# Replacements in a nanobody against a Clostridium phage head closure protein

Target, a phage head closure protein from Clostridium sp.: MSISSSIINVGELKQLLELQRMEVTTDSSGFMEEELVTFAKCRCKVEFDDRLMREVFKDDGIDTTIVRIFTIRYVPNVTIKDRILFKGNVYEIYGFNNINEENRFLKIWARAIEQ

Starting nanobody, numbered sequentially along the chain: DVQLVESGGGLVNPGGSLRLSCAASGRTPSTYSMGWFRQAPGKEREFVVAILKGNLTFDAVSLEGRFTISRDNAKNTVYLQINSLRPEDTAVYYCASGRRHILFRAGQDEGPDYWGQGTLVTVSS

Modelled complex:
């Protein structure tokens, strides 16, 4: 089956995540601060594929059990510097796949940050 | 000991397509992935696309899926298919190899361990 076999229905996107970006702000004393700021709230589907994760990431020293695949509607200009907040956990993004090059959906591979 | 050699660059018209190749010689660690970066005049080198073990691929969202990577393991070669070319795609395209989390994490202290010499793609304006 082709890559298009991962047909995605918007009705499957039932959970919520926030996309966050590090922004620099200036406090009342003029000191610069960095903080994560939500720039989008997205409905998502969350998947875990243990076998795939182990095959892909096994030897990278990464705990594959904390890696998740998030599917959202397309959001332009998201980069791996951005973060996902999902169910109270912040995720570091490994990469994206623009499903079928149609700019309708993104799959995002990310891991929970243990800090 | 490891050499990456890109080919297939050239002058193309807007809206056209081009296929770049990267042949790898020597042995890279089994944990390494292959990918493509590009550098336009006056800009920093930027991530384009990577292919990981299991044929999982990552691509830069800003490129809108116009860039597709594939692999021929028998030839130890990866390919970059570029569609719907635009003048802003003019750049030197580099093949790269490195650990998976380093290869696709733009802006980190570490980068890929192996780089090709690059191949120029020019899209006429």
């Amino acid at each position: 089956m082709s890559i298009s076999s991962s047909i995605i229905n918007v009705g499957e996107l039932k959970q919520l995540l926030e996309l966050q970006r590090m922004e620099v702000t200036t406090d009342s004393s003029g000191f610069m601060e960095e903080e994560l700021v939500t720039f989008a709230k997205c409905r998502c589907k969350v998947e875990f594929d243990d076998r795939l994760m182990r095959e892909v990431f096994k030897d990278d020293g990464i705990d594959t059990t904390i890696v998740r695949i998030f599917t959202i509607r397309y959001v332009p200009n998201v980069t791996i510097k951005d973060r996902i907040l999902f169910k109270g956990n912040v995720y570091e993004i490994y990469g994206f796949n623009n499903i079928n090059e149609e700019n309708r959906f993104l799959k995002i591979w990310a891991r929970a940050i243990e800090q | 000991d490891v050499q990456l050699v890109e080919s297939g660059g050239g002058l193309v018209n807007p809206g056209g397509s081009l296929r770049l190749s990267c042949a790898a010689s020597g042995r890279t660690p089994s944990t390494y992935s292959m990918g493509w970066f590009r550098q336009a005049p006056g800009k920093e080198r930027e991530f384009v696309v990577a292919i990981l073990k299991g044929n999982l691929t990552f691509d830069a969202v800003s490129l809108e899926g116009r860039f597709t990577i594939s692999r021929d393991n028998a030839k130890n070669t990866v390919y970059l298919q570029i569609n719907s070319l635009r003048p802003e795609d003019t750049a030197v395209y580099y093949c790269a190899s490195g650990r998976r989390h380093i290869l696709f994490r733009a802006g980190q202290d570490e980068g890929p361990d192996y780089w090709g010499q690059g191949t120029l793609v020019t899209v006429s304006s």

All structures and changes in binding described here were predicted by computation, and none was measured.

Round 1. In the p.Phe58Trp/p.Arg100Lys variant, the binder's predicted hold on the target was far weaker. Binder Phe58, in CDR2, had rested on the target's strand residues Tyr94, Gly95 and Trp109, and Arg100, in CDR3, on target Asp60. The variant could not be placed reliably, so the larger ring and shorter basic side chain had no contacts to compare.

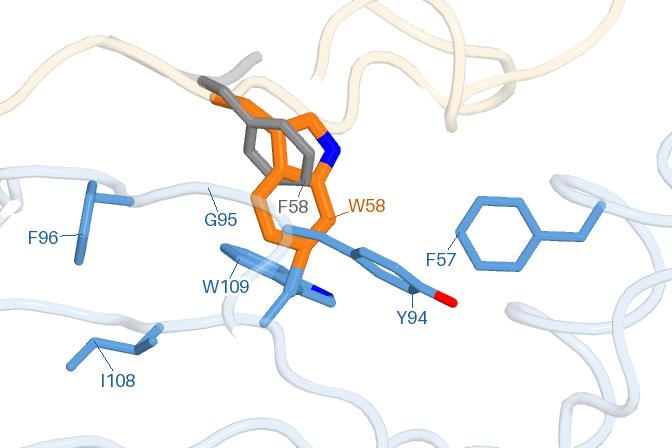
Binder p.Phe58Trp beside target Tyr94, Gly95 and Trp109, with the old side chain gray, the new one orange and target residues blue. These views use one predicted model apiece and draw its polar contacts as dashes; the description keeps to bonds found in a majority of the models.

Round 2. The replacements p.Leu52Asn/p.Lys53Val/p.Asp59Ser made the binder a far worse partner in the prediction. In CDR2, Leu52 had leaned on target Val56, Lys53 had grazed the same helix, and Asp59 had hydrogen-bonded to the backbone of target Phe96 and Asn98. No dependable complex emerged. Polar asparagine may have suited Val56 poorly, but its effect was not isolated.

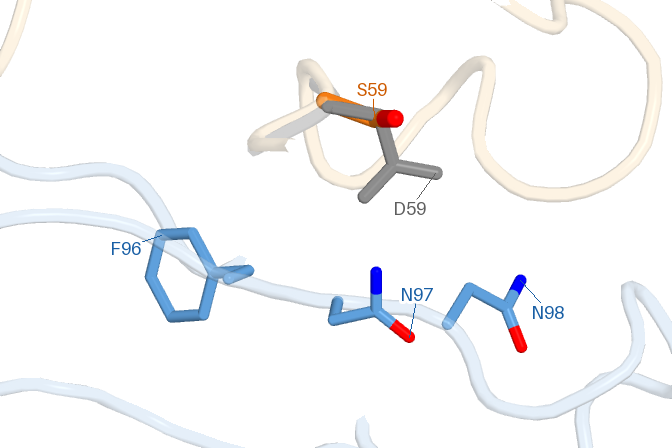
Binder p.Asp59Ser, laid onto the earlier pose, near target Phe96, Asn97 and Asn98.

Round 3. Placed in the working design, p.Lys53Pro/p.Leu56Tyr seemed strongly unfavorable to predicted binding. Binder Leu56 had lain against target Val56 and Trp109, whereas Lys53 contributed little contact. The variant's position was uncertain; proline could have distorted CDR2, or tyrosine could have crowded that hydrophobic patch.

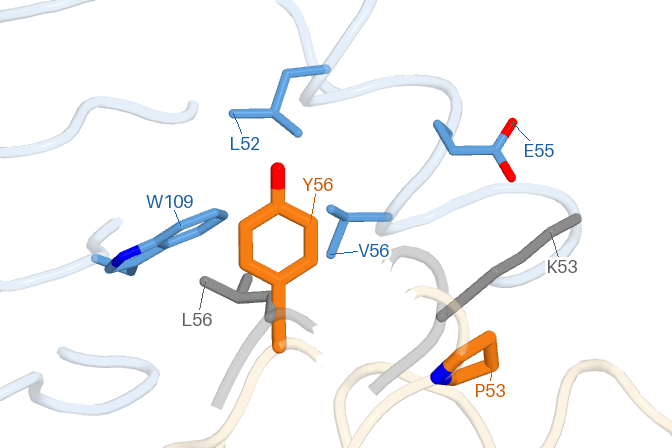
Binder p.Leu56Tyr and p.Lys53Pro near target Glu55, Val56 and Trp109.

Round 4. The single replacement p.Phe58Trp was classed as strongly affinity-reducing by computation. Phenylalanine's fit over target Tyr94, Gly95 and Trp109 gave way to no credible binding arrangement. The shallow space above the glycine probably could not take the larger indole, which was enough to account for round 1.

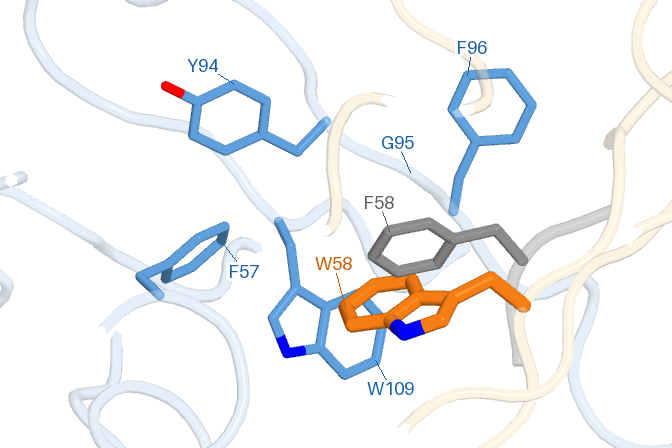
Binder p.Phe58Trp near target Tyr94, Gly95 and Trp109.

Round 5. The predicted verdict on p.Leu52Pro/p.Asp59Ser/p.Arg100Tyr was, in short, much worse. These binder positions had met target Val56, the Phe96 and Asn98 backbone, and Asp60, respectively. With no trustworthy complex, the effects of a proline in CDR2, a shortened side chain at 59 and a bulky ring at 100 could not be separated.

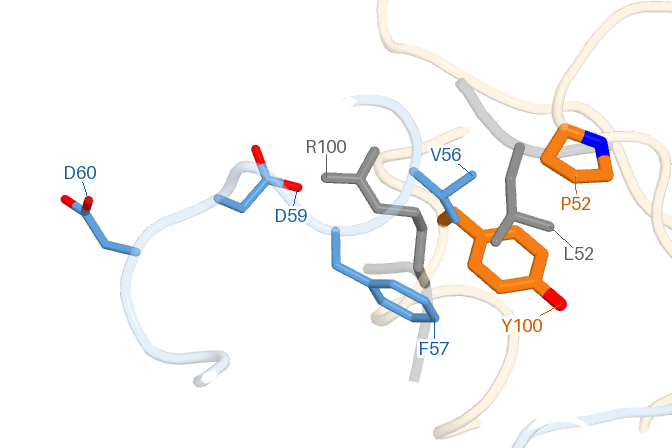
Binder p.Arg100Tyr and p.Leu52Pro near target Val56, Phe57 and Asp60.

Round 6. The binder carrying p.Leu56Gln/p.Arg100Leu/p.Phe104Tyr was predicted to fall far short of the working design, and its placement was unresolved. Glutamine brought polarity to the residue facing target Val56 and Trp109, while leucine removed it opposite target Asp60. Either mismatch could have mattered, as could the hydroxyl added to binder Phe104, which had rested on target Tyr94.

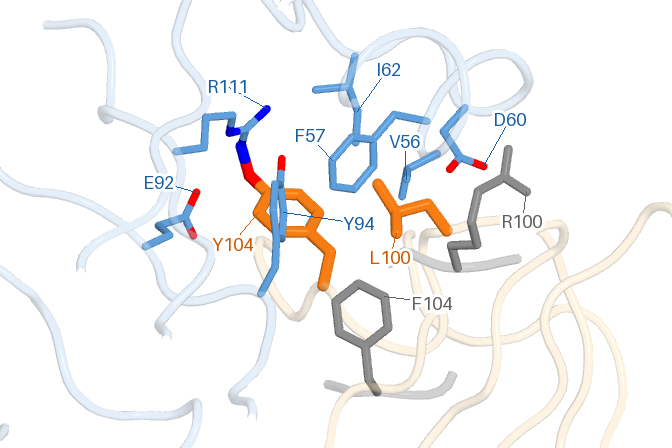
Binder p.Arg100Leu and p.Phe104Tyr near target Phe57, Asp60 and Tyr94.

Round 7. With p.Asp59Met/p.Ala106Pro, the modelled grip on the target was much weaker, and no reliable complex formed. Methionine could not supply a side-chain hydrogen bond like that of binder Asp59 to target Asn98. Binder Ala106 had only brushed target Ile80 and Lys81, but proline there might have reshaped CDR3.

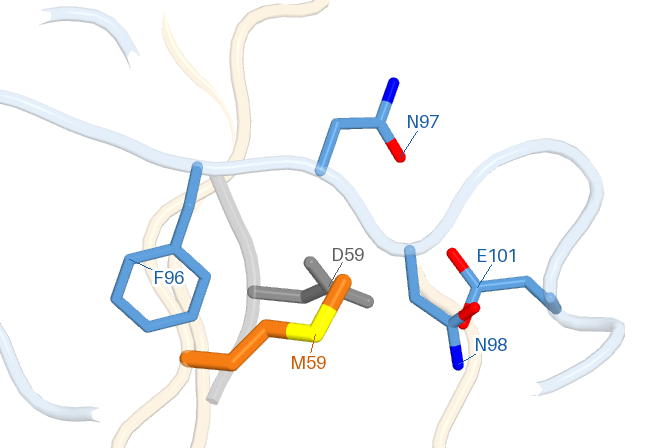
Binder p.Asp59Met near target Phe96, Asn98 and Glu101.

Round 8. Introducing p.Phe58Gly/p.Gly107Phe made the binder's expected binding far worse. The first replacement removed the ring covering target Tyr94, Gly95 and Trp109; the second added bulk at a CDR3 position with no lasting target contact. The variant had no convincing placement. Losing the ring was a plausible cause, though it was not tested alone.

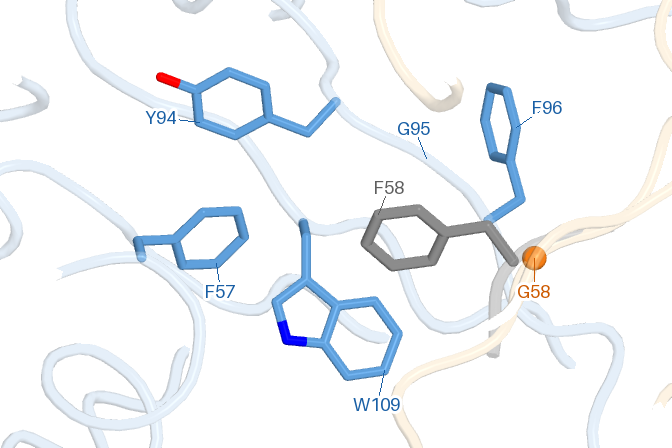
Binder p.Phe58Gly, laid onto the earlier pose, near target Tyr94, Gly95 and Trp109.

Round 9. In the working design, p.Asp59Lys/p.Arg100Gln/p.Ile102Leu appeared favorable to predicted binding, and all three were kept. Binder Lys59 retained the backbone pairing with target Phe96 and exchanged the Asn98 bond for a salt bridge to target Glu101. Where arginine had merely lain against target Asp60, Gln100 hydrogen-bonded to it and to the Val56 backbone, and packed against Val56 and Phe57. Binder His101 also engaged target Phe57 and Asp60, although binder Thr57 lost its side-chain bond to target Asn97. Position 102 stayed off the interface. A better-seated CDR3 may have helped, but no single replacement could be credited.

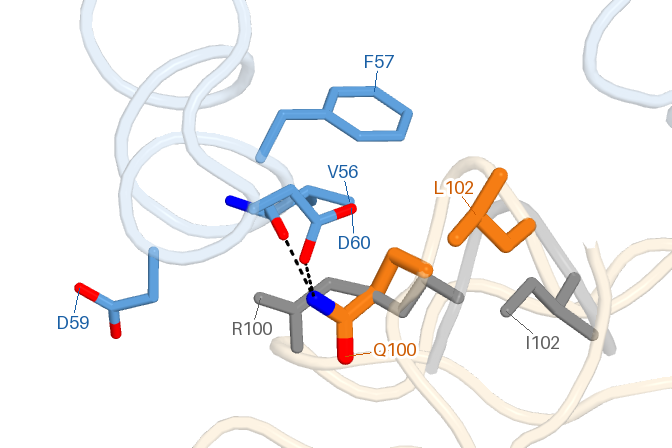
Binder p.Arg100Gln and p.Ile102Leu near target Val56, Phe57 and Asp60.

Round 10. The p.Lys53Arg/p.Lys59Ser variant was classed as affinity-enhancing in the prediction and became the working design. The contacts did not explain the gain: binder Lys53 and Lys59 gave up salt bridges to target Asp59 and Glu101, and Arg53 only skimmed target Glu55 and Val56. Binder Gln100 shifted its packing from target Val56 to Asp60. Ser59 preserved the backbone pairing with target Phe96, suggesting that this mattered more than charge, and that the accompanying replacements or the earlier background lay behind rounds 2 and 5.

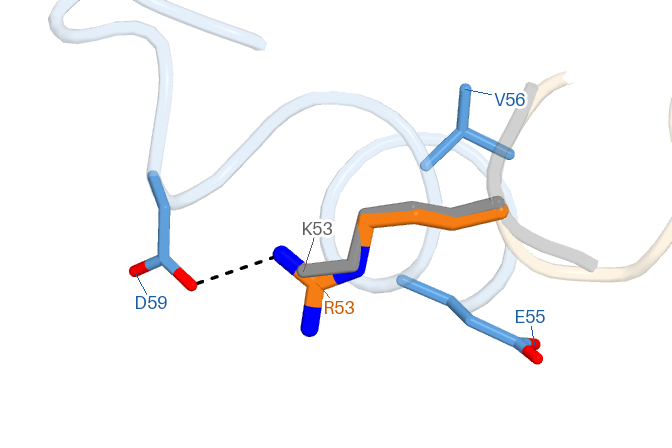
Binder p.Lys53Arg near target Glu55, Val56 and Asp59.

Round 11. Summed up briefly, p.His101Ser was predicted to be far worse. Binder His101 had nestled among target Phe57, Asp60, Ile62 and Tyr94, hydrogen-bonding to Asp60 through both backbone and side chain. The serine variant found no dependable position, presumably because a small hydroxyl could not replace a ring that offered both packing and polar contact.

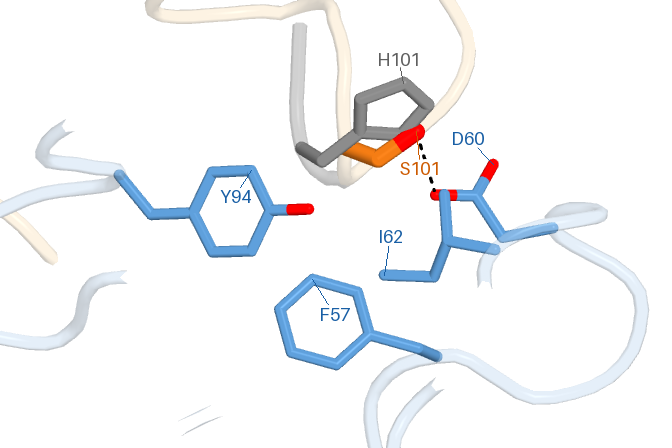
Binder p.His101Ser near target Phe57, Asp60, Ile62 and Tyr94.

Round 12. Carrying p.Thr57Leu/p.Arg99Asn, the binder greatly underperformed the working design in modelled binding. Leu57 kept the backbone bond to target Asn97. Binder Arg99, however, had packed against target Asp60 and bonded to its backbone, and the shorter asparagine scarcely reached it. Neighboring Gln100 lost its Phe57 packing and its backbone-mediated bonds with target Val56 and Asp60. This pointed to a loosened CDR3, without clearing Leu57.

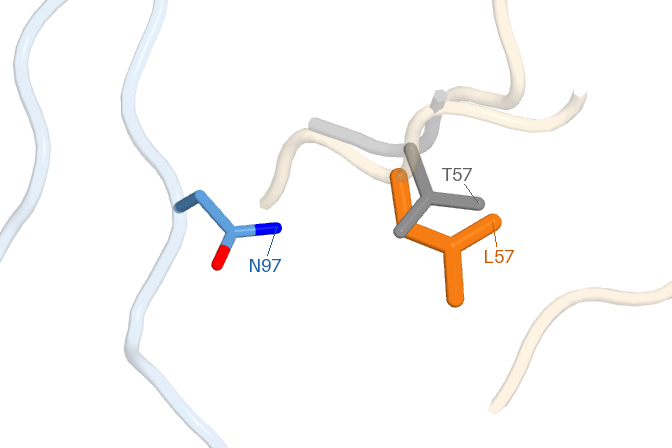
Binder p.Thr57Leu beside target Asn97.

Round 13. In the p.Arg105Phe variant, the computed hold on the target was far weaker, with no reliable placement. Binder Arg105 made only glancing contact with target Ile80, Glu92 and Ile93 in the working design, too little to explain the loss. It had formed a salt bridge with Glu92 in the starting design, so a positive charge may still have been useful there.

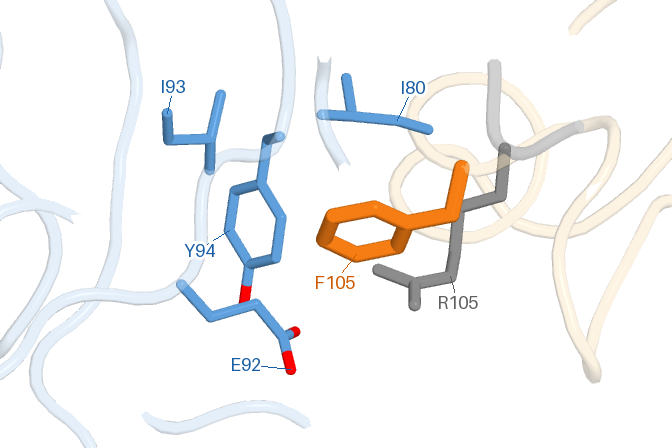
Binder p.Arg105Phe, laid onto the earlier pose, near target Ile80, Glu92 and Ile93.

Round 14. The replacement p.Gly54Leu made the binder a better partner in the prediction and was carried forward. Glycine had hardly met target Met1, Ser2 and Glu55, whereas leucine packed against Glu55. Binder Arg53 now lay against Glu55 and formed a salt bridge with it, and Thr31 in CDR1 reached target Lys58, though binder Gln100 lost its bond to the target Val56 backbone. Leucine probably both added contact and settled CDR2 against the helix.

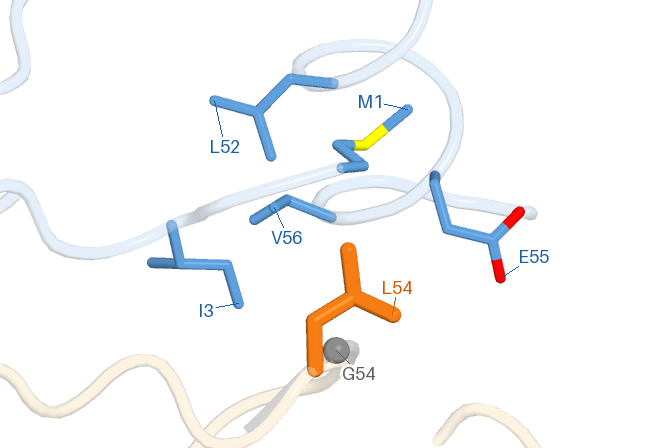
Binder p.Gly54Leu near target Met1, Glu55 and Val56.

Round 15. Added to the working design, p.Leu54His/p.Leu56Asn seemed highly unfavorable to predicted binding. Binder Leu54 had covered target Glu55, and Leu56 had sat among target Ile3, Val56, Asn97 and Trp109. The variant's position could not be established. Making both residues polar likely cost hydrophobic packing, consistent with round 6.

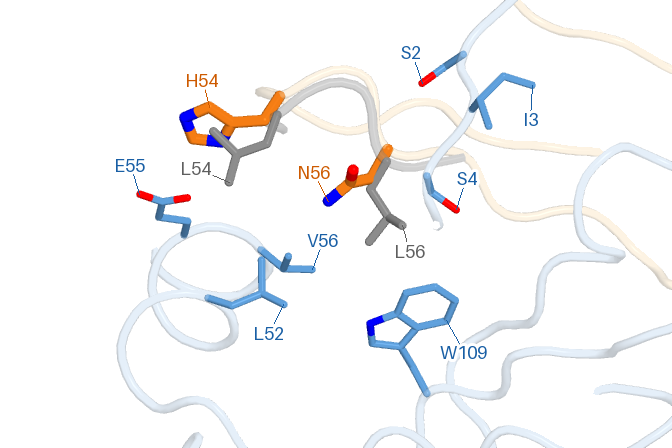
Binder p.Leu56Asn and p.Leu54His near target Ile3, Glu55, Val56 and Trp109.

Round 16. The p.Arg53Gly/p.Leu56Tyr/p.Thr57Ser variant was classed as strongly affinity-reducing by computation and gave no credible complex. Glycine removed the binder's salt bridge to target Glu55 and its packing along the helix, while tyrosine again put a large ring against target Val56 and Trp109. Binder Thr57 had bonded to target Asn97 through its backbone, so serine was the least obvious suspect.

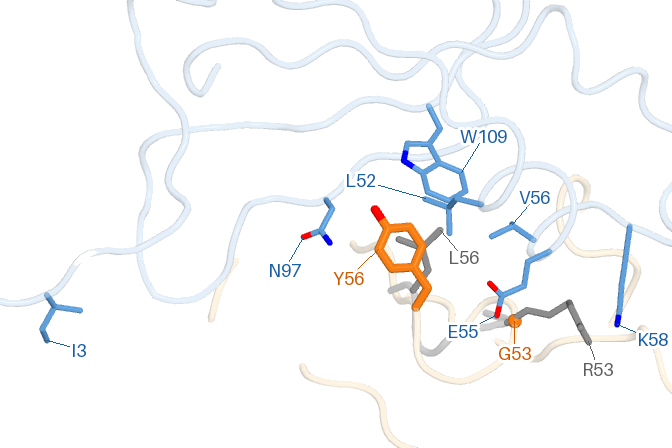
Binder p.Arg53Gly and p.Leu56Tyr near target Glu55, Val56, Lys58 and Trp109.

The best design came from round 14 and differed from the start by p.Lys53Arg/p.Gly54Leu/p.Asp59Ser/p.Arg100Gln/p.Ile102Leu. It was predicted to bind far better than the starting nanobody, with moderate confidence in the modelled interface.

Final sequence: DVQLVESGGGLVNPGGSLRLSCAASGRTPSTYSMGWFRQAPGKEREFVVAILRLNLTFSAVSLEGRFTISRDNAKNTVYLQINSLRPEDTAVYYCASGRQHLLFRAGQDEGPDYWGQGTLVTVSS

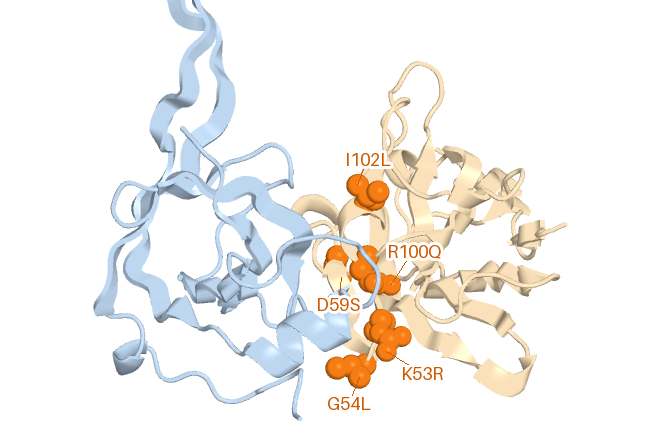
The final complex, with the target pale blue, the binder pale orange and side chains that differ from the start as orange spheres.

In CDR2, the predictions favored backbone bonds from binder positions 57 and 59 to target Asn97 and Phe96, with Phe58 over target Gly95 and Trp109 and Leu56 against Val56 and Trp109. Position 59 accepted aspartate, lysine or serine in suitable backgrounds. Leu54 and Arg53 supplied packing and a complementary charge at target Glu55. In the framework, binder Val61 occupied a hydrophobic patch including target Tyr74, Phe96 and Leu106, and Glu44 paired with target Lys81; neither was varied.

In CDR3, the predictions favored Arg99, Gln100 and His101 around target Asp60, combining hydrogen bonding with packing on nearby Phe57. Binder Phe104 covered target Ile80 and Tyr94, and Arg105 paired with target Glu92. The clearest replacements to avoid, each tested alone, were tryptophan at 58, serine at 101 and phenylalanine at 105. Polar or aromatic residues at 56, shortening Arg99 and introducing prolines into these loops also accompanied large predicted losses, but only in combination with other changes.